The target was the NTP pyrophosphohydrolase MazG-like domain-containing protein.

Target sequence: MNISMSLNYYKSETEKVCKSKGWDKVNVDTVWLLLTEEVGELASAIRQYKKKFKKMNLKKDRGTDVMMEMGDVFSYLFQLAHMLNVDLDKMWSEHKEKIKTKKYNVG

Starting minibinder sequence: GLTYAESIALEQRLVPELAAAIARQSQLMARLFALDDQAEREGGAPPALQRQIDDTEDELARTKKKIKRTRTALVPNTIKPNS

Co-folded model of the target and the binder:
């Protein structure tokens, strides 16, 4: 498949996994807390990346890298977007216009 | 399993504990970044600085275990349509 999937597609895929595990019954405030936990795990992964984590051979923390923790963060964001009925493709379109008018990434 | 009222009472007790532990995790990470930055500025970590880093990493590990334990109790891994 050479067509990239939309953000709403990934939101719906995350929702399917959440329903299959019963995680969709967790209230939104708790999901927000779990997102903040995962941001902390991402911080740990960034720290280990800067220390060339592989040389330390730590069991649990070595198994976590920046890419995988970003995936966990996105999963919680997709779950929140589903629970709060956020259209992520609309969000991204409006975000691109916001960045463009702030001239951070002018071409 | 837990009744509805028991589930609400458990959540009310455990959510503040989870929030506090996650806040502590954030504080410990900020401390580790600061200690790492100090070590870089000083060209390494002498024994006292290294001990501070090690102690902070140990507390972080304990805090992460507490978060996992509390999260597992709150997020019903065993909730099925019939439970």
């Amino acid at each position: 498949m050479n067509i990239s999937m939309s953000l709403n597609y990934y939101k719906s895929e995350t929702e399917k996994v959440c329903k299959s595990k019963g995680w969709d019954k967790v209230n939104v405030d708790t999901v927000w807390l779990l997102l903040t936990e995962e941001v902390g795990e991402l911080a740990s992964a960034i720290r280990q990346y800067k220390k060339k984590f592989k040389k330390m051979n730590l069991k649990k923390d070595r198994g976590t890298d920046v890419m995988m923790e970003m995936g966990d963060v996105f999963s919680y964001l997709f779950q929140l977007a589903h629970m709060l009925n956020v259209d992520l493709d609309k969000m991204w379109s409006e975000h691109k216009e916001k960045i463009k008018t702030k001239k951070y990434n002018v071409g | 399993g837990l009744t509805y009222a028991e589930s609400i009472a458990l959540e009310q007790r455990l959510v503040p504990e989870l929030a506090a532990a996650i806040a502590r995790q954030s504080q410990l990470m900020a401390r580790l970044f600061a200690l790492d930055d100090q070590a870089e500025r000083e060209g390494g970590a002498p024994p006292a600085l290294q001990r501070q880093i090690d102690d902070t990493e140990d507390e972080l590990a304990r805090t992460k275990k507490k978060i996992k334990r509390t999260r597992t109790a709150l997020v019903p891994n065993t909730i099925k349509p019939n439970s």

Every structure and effect I describe is a computed prediction, unverified by measurement.

For the first variant, D to T at position 36, the predicted effect on binding was strongly unfavorable. In the binder's first helix, D36 had formed a salt bridge with the target's R47. With threonine, the binder could not be placed reliably on the target. Removing a charge that complemented the arginine was a plausible cause, and the starting design remained the parent.

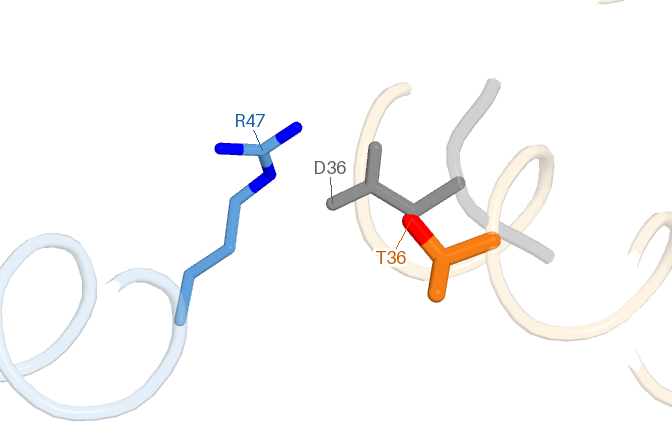
D to T at binder position 36 beside target R47, with the old side chain in gray, the new one in orange and the target in blue. Throughout, dashed lines are the polar contacts of just the one model drawn; the discussion ignores those that don't recur across predictions.

Here's my read on M to N at position 29: probably a gain in affinity. This first-helix methionine had rested against target A43, S44 and R47. Asparagine gave up that packing and hydrogen-bonded to the backbone of target G40. Glycine leaves its backbone relatively exposed, so a compact amide may have suited the spot. This variant became the parent.

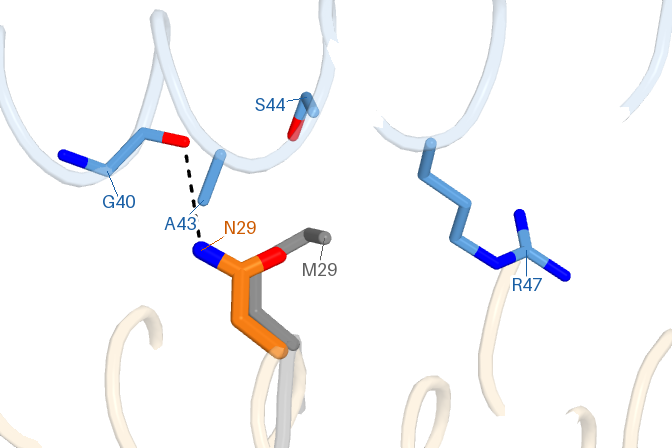
M to N at binder position 29, with target G40, A43, S44 and R47.

Against that parent, D to E at position 37 was predicted to leave binding about the same. Although it sat next to D36 in the binder's first helix, neither acid made lasting contact with the target, so the extra length presumably had little to act on. The substitution was not kept.

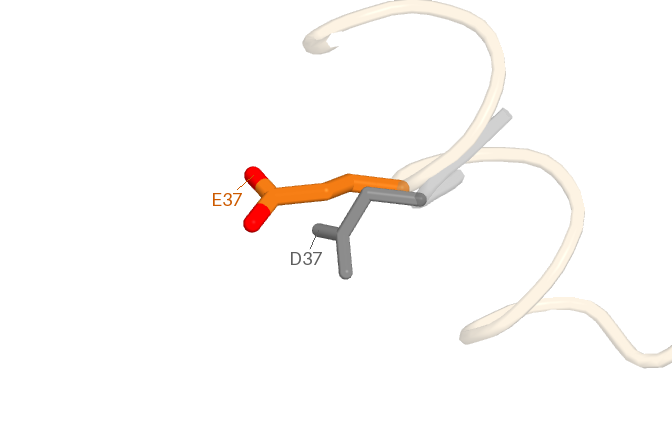
D to E at binder position 37, with no target residue near enough to show.

The computed result for E to S at position 57 was weaker binding. From the binder's second helix, glutamate had lain against target R47 and formed salt bridges with it and with target K51. Serine only grazed the arginine, probably lacking both the reach and the charge for this basic patch. The parent kept E57.

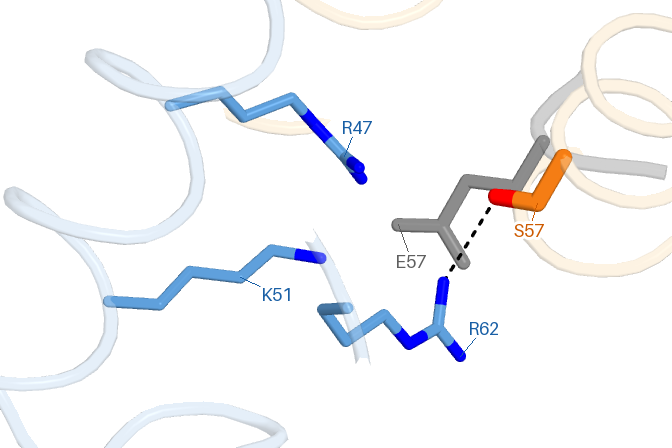
E to S at binder position 57, with target R47, K51 and R62.

Note that P to R at position 81 was expected to strengthen the complex greatly. Neither residue, at the end of the second helix, held a steady contact with the target. Nearby, however, binder I79 gained packing against target G22, W23 and V26. Proline restricts the backbone, so I suspect that replacing it let this segment settle differently. The new parent carried both N29 and R81.

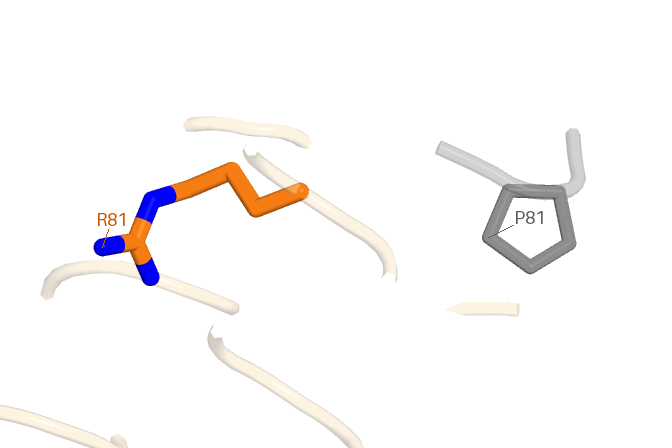
P to R at binder position 81, with the old binder overlaid on the new pose and no target residue near enough to show.

Once Q to M at position 25 was in the sequence, predicted affinity was much lower. This first-helix glutamine had sat against target G40, and methionine touched target E37 as well. Other contacts appeared, including a hydrogen bond from binder N29 to target S44, but binder I79 lost target V26 and binder N82 let go of target K25. Those distant losses may have outweighed the gains, and the parent stood.

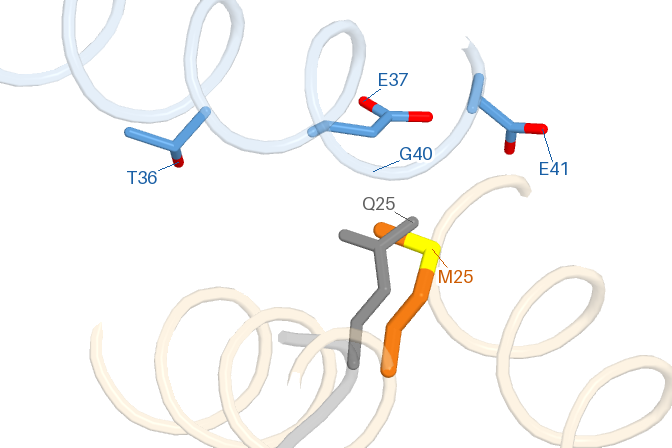
Q to M at binder position 25, with target T36, E37, G40 and E41.

For R to K at position 71, the modelled effect on binding was essentially nil. Like arginine, lysine reached from the second helix to lie against target L34 and form a salt bridge with target E37, although binder I79 lost touch with target W23. Either long, positive side chain apparently served. The parent retained arginine.

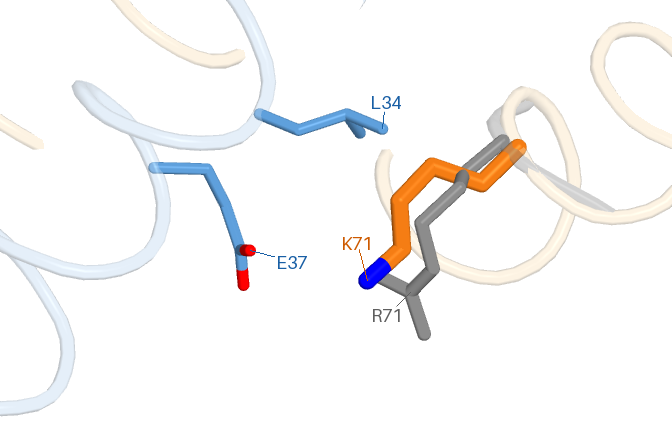
R to K at binder position 71, with target L34 and E37.

My read on I to V at position 67 was a large predicted loss in affinity. Both residues leaned on target E37 from the second helix, but with valine, binder Q25 no longer met target G40. Valine is just one carbon smaller, which suggested that isoleucine's bulk helped support the surrounding interface. Isoleucine stayed.

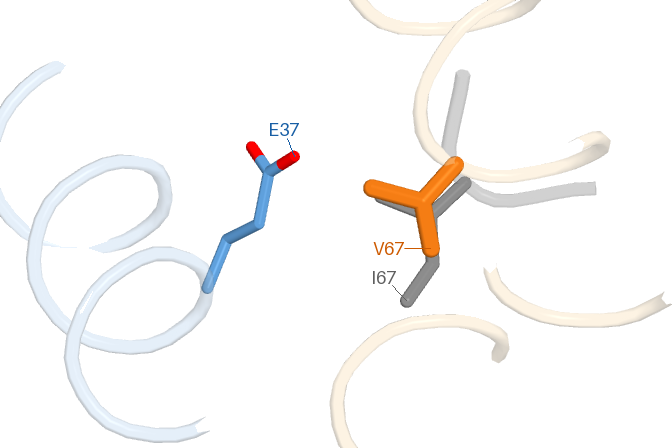
I to V at binder position 67, with target E37.

Compared with the parent, E to Y at position 57 was predicted to make a far poorer binder. The salt bridges to target R47 and K51 vanished, and tyrosine merely brushed the arginine. Binder I79 also lost target V26, and binder N82 lost its hydrogen bond to the backbone of target K25. With both a small and a large neutral replacement set aside, negative charge looked like the important feature here.

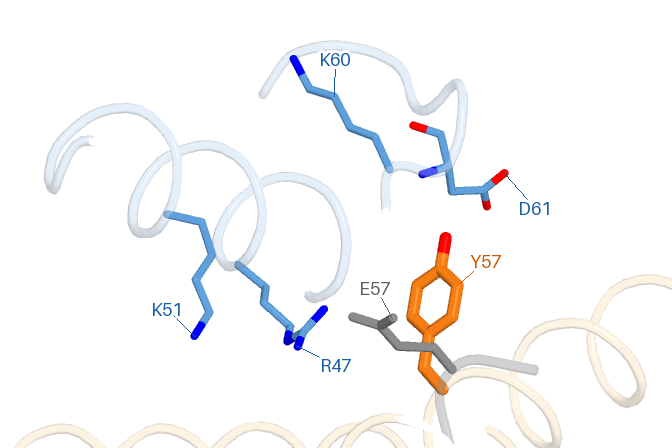
E to Y at binder position 57, with target R47, K51, K60 and D61.

For R to P at position 71, the computation gave much weaker binding. Arginine had engaged target L34 and E37, whereas the proline variant yielded no trustworthy arrangement of the complex and was dropped. Unlike lysine, proline removed the positive charge, and it probably also disturbed the second helix, since it cannot donate a backbone hydrogen bond.

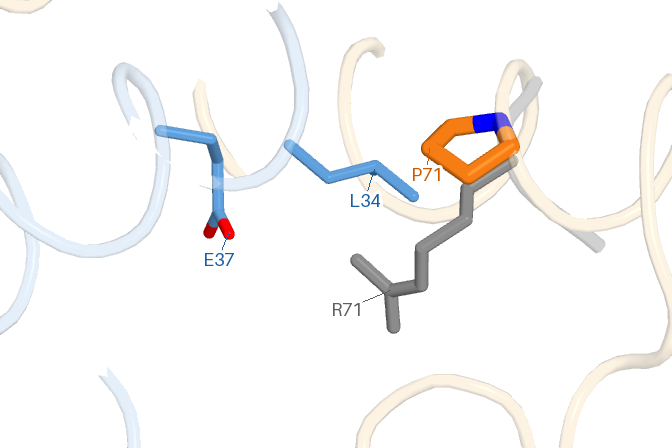
R to P at binder position 71, with target L34 and E37.

Notice that N to M at position 29, restoring the original residue, was expected to weaken the complex greatly. Methionine traded the hydrogen bond to target G40 for its old packing on target A43, S44 and R47, and the binder shifted. Binder I79 lost target G22 and V26, while binder N82 lost its hydrogen bond to target K25. Asparagine, now favored both with and without R81, was kept, and may have helped position the whole binder.

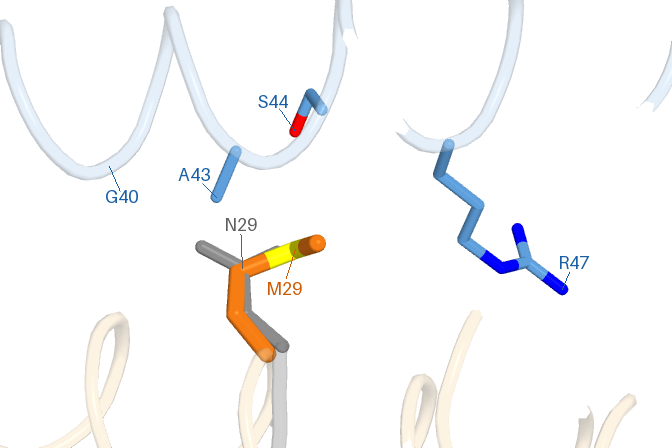
N to M at binder position 29, with target G40, A43, S44 and R47.

With I to M at position 22 in place, modelled affinity fell sharply. Both side chains reached from the first helix to target L33, T36 and E37, but binder A19 lost its contact with target L33. Perhaps the branched isoleucine fitted this surface in a way the longer, more flexible methionine could not. The parent was unchanged.

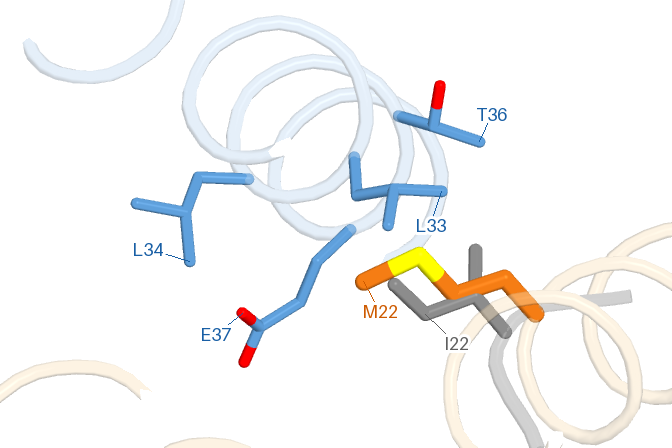
I to M at binder position 22, with target L33, L34, T36 and E37.

The prediction for N to H at position 29 put its effect on binding as highly unfavorable. Asparagine had bonded to the backbone of target G40, but histidine gave no dependable pose to inspect. Histidine can also donate a hydrogen bond, so I inferred that size and geometry mattered along with polarity. N29 stayed.

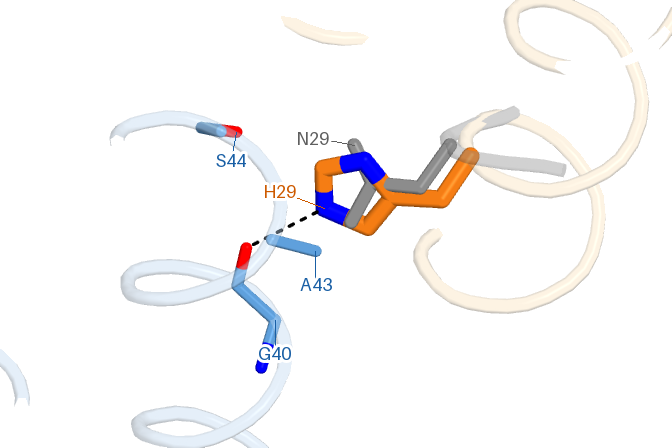
N to H at binder position 29, with target G40, A43 and S44.

I read A to L at position 19 as a steep drop in expected affinity. This first-helix alanine had touched target L33, and leucine added target W32. Binder R71 gained packing on target E37, but binder I22 lost it. Binder E11 also lost its hydrogen bond to target N27, and binder I79 parted from target G22. The larger side chain may have nudged the binder out of place, and it was not carried forward.

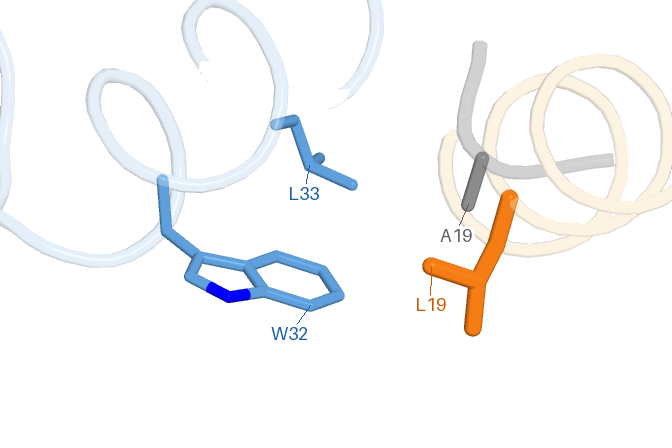
A to L at binder position 19, with target W32 and L33.

Set against the parent, I to L at position 79 was predicted to bind far less well. Near the end of the second helix, isoleucine had nestled against target G22, W23 and V26. Leucine held only the valine, and binder N82 lost its packing on target K25. Because these side chains are isomers, the difference probably lay in where they branch. The parent kept I79.

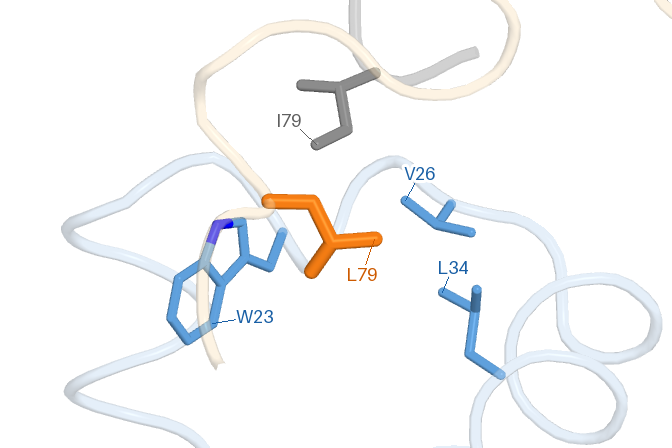
I to L at binder position 79, with the old binder overlaid on the new pose, beside target W23, V26 and L34.

Computed binding for Q to N at position 25 was weaker. The shorter amide scarcely reached target G40, where glutamine had packed. Binder N29 gained a hydrogen bond to target S44 and binder R71 gained packing on target E37, apparently without compensating. Taken with the methionine variant, this suggested that both length and polarity counted, and glutamine remained.

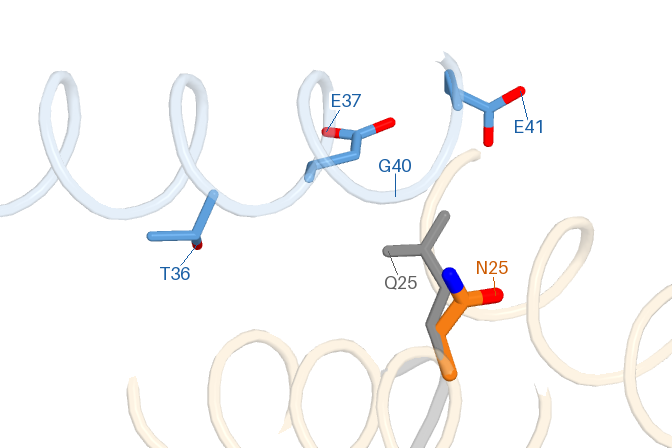
Q to N at binder position 25, with target T36, E37, G40 and E41.

Note that T to F at position 78 was expected to leave the complex about as stable as before. Late in the second helix, threonine had only skimmed target K25 and V26. Phenylalanine lay against target V26, N27 and T30, but binder I79 lost target W23 and V26. One residue's gain seemed to cancel its neighbour's loss, and the substitution was not adopted.

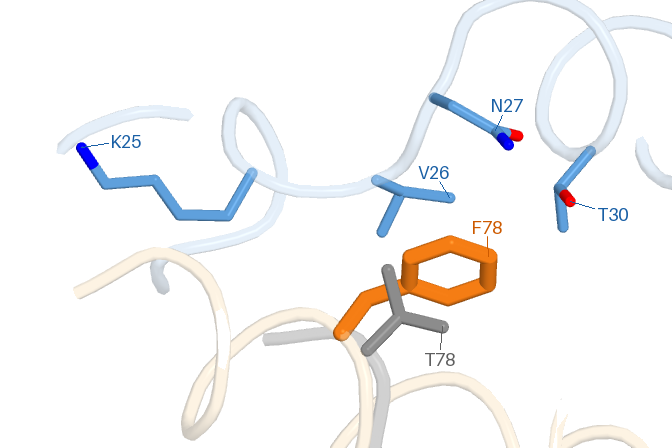
T to F at binder position 78, with target K25, V26, N27 and T30.

Once K to H at position 64 was introduced, predicted affinity was lower. This second-helix lysine had packed against target E41, formed a salt bridge with it and hydrogen-bonded to target S44. Histidine kept the packing but offered the glutamate only a hydrogen bond, while the target serine bonded to binder N29 instead. Being shorter and mostly neutral probably counted against histidine, and lysine stayed.

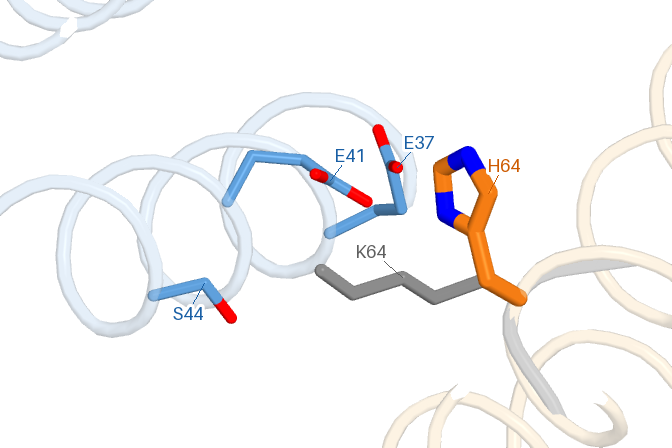
K to H at binder position 64, with target E37, E41 and S44.

For D to E at position 36, the computed effect on binding was strongly unfavorable. Glutamate kept the salt bridge to target R47, added one to target K51 and moved its packing from the arginine to that lysine. Binder F33 gained contact with target I46 and R47, and binder N29 bonded to target S44. These contacts did not explain the loss, a reminder that a busier interface need not be a better one. The parent kept D36.

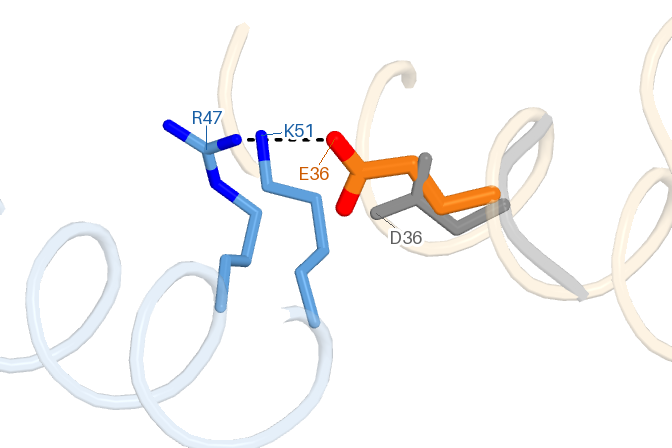
D to E at binder position 36, with target R47 and K51.

The best design overall therefore carried two substitutions, M to N at position 29 and P to R at position 81, and was predicted to bind far better than the starting design, with a confidently modelled interface.

Final sequence: GLTYAESIALEQRLVPELAAAIARQSQLNARLFALDDQAEREGGAPPALQRQIDDTEDELARTKKKIKRTRTALVPNTIKRNS

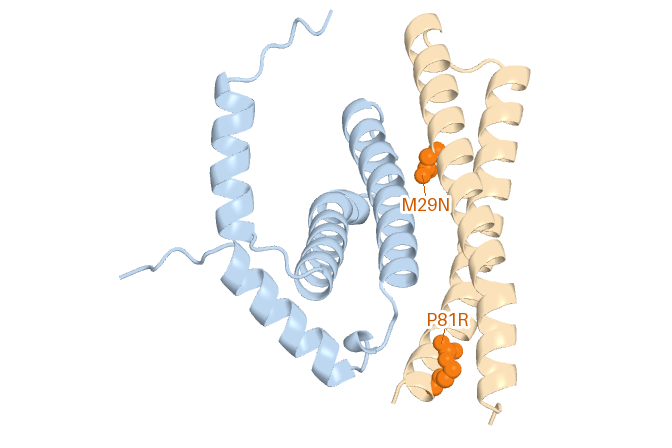
The final complex, with the target in pale blue, the binder in pale orange and the substituted binder side chains N29 and R81 as orange spheres.

So what did this target want from a binder? The predictions favored complementary charges: acidic D36 and E57 on the binder facing the target's patch of R47 and K51, binder K64 facing target E41, and arginine or lysine at binder position 71 facing target E37. Around target G40, they favored amides of particular lengths, with binder Q25 providing packing and binder N29 bonding to the backbone.

They also favored closely fitted nonpolar side chains: a small binder A19 against target L33, and isoleucines at binder positions 22 and 67 around target E37 and at 79 against target G22, W23 and V26. Arginine was preferred to proline at binder position 81, probably for an indirect reason.

The changes to avoid, by these predictions, were neutralizing the binder's salt-bridging residues, placing proline in its second helix and adding bulk at positions 19 or 29. Even conservative substitutions at binder positions 22, 36, 67 and 79 were costly, so exact shape appeared to matter alongside chemistry.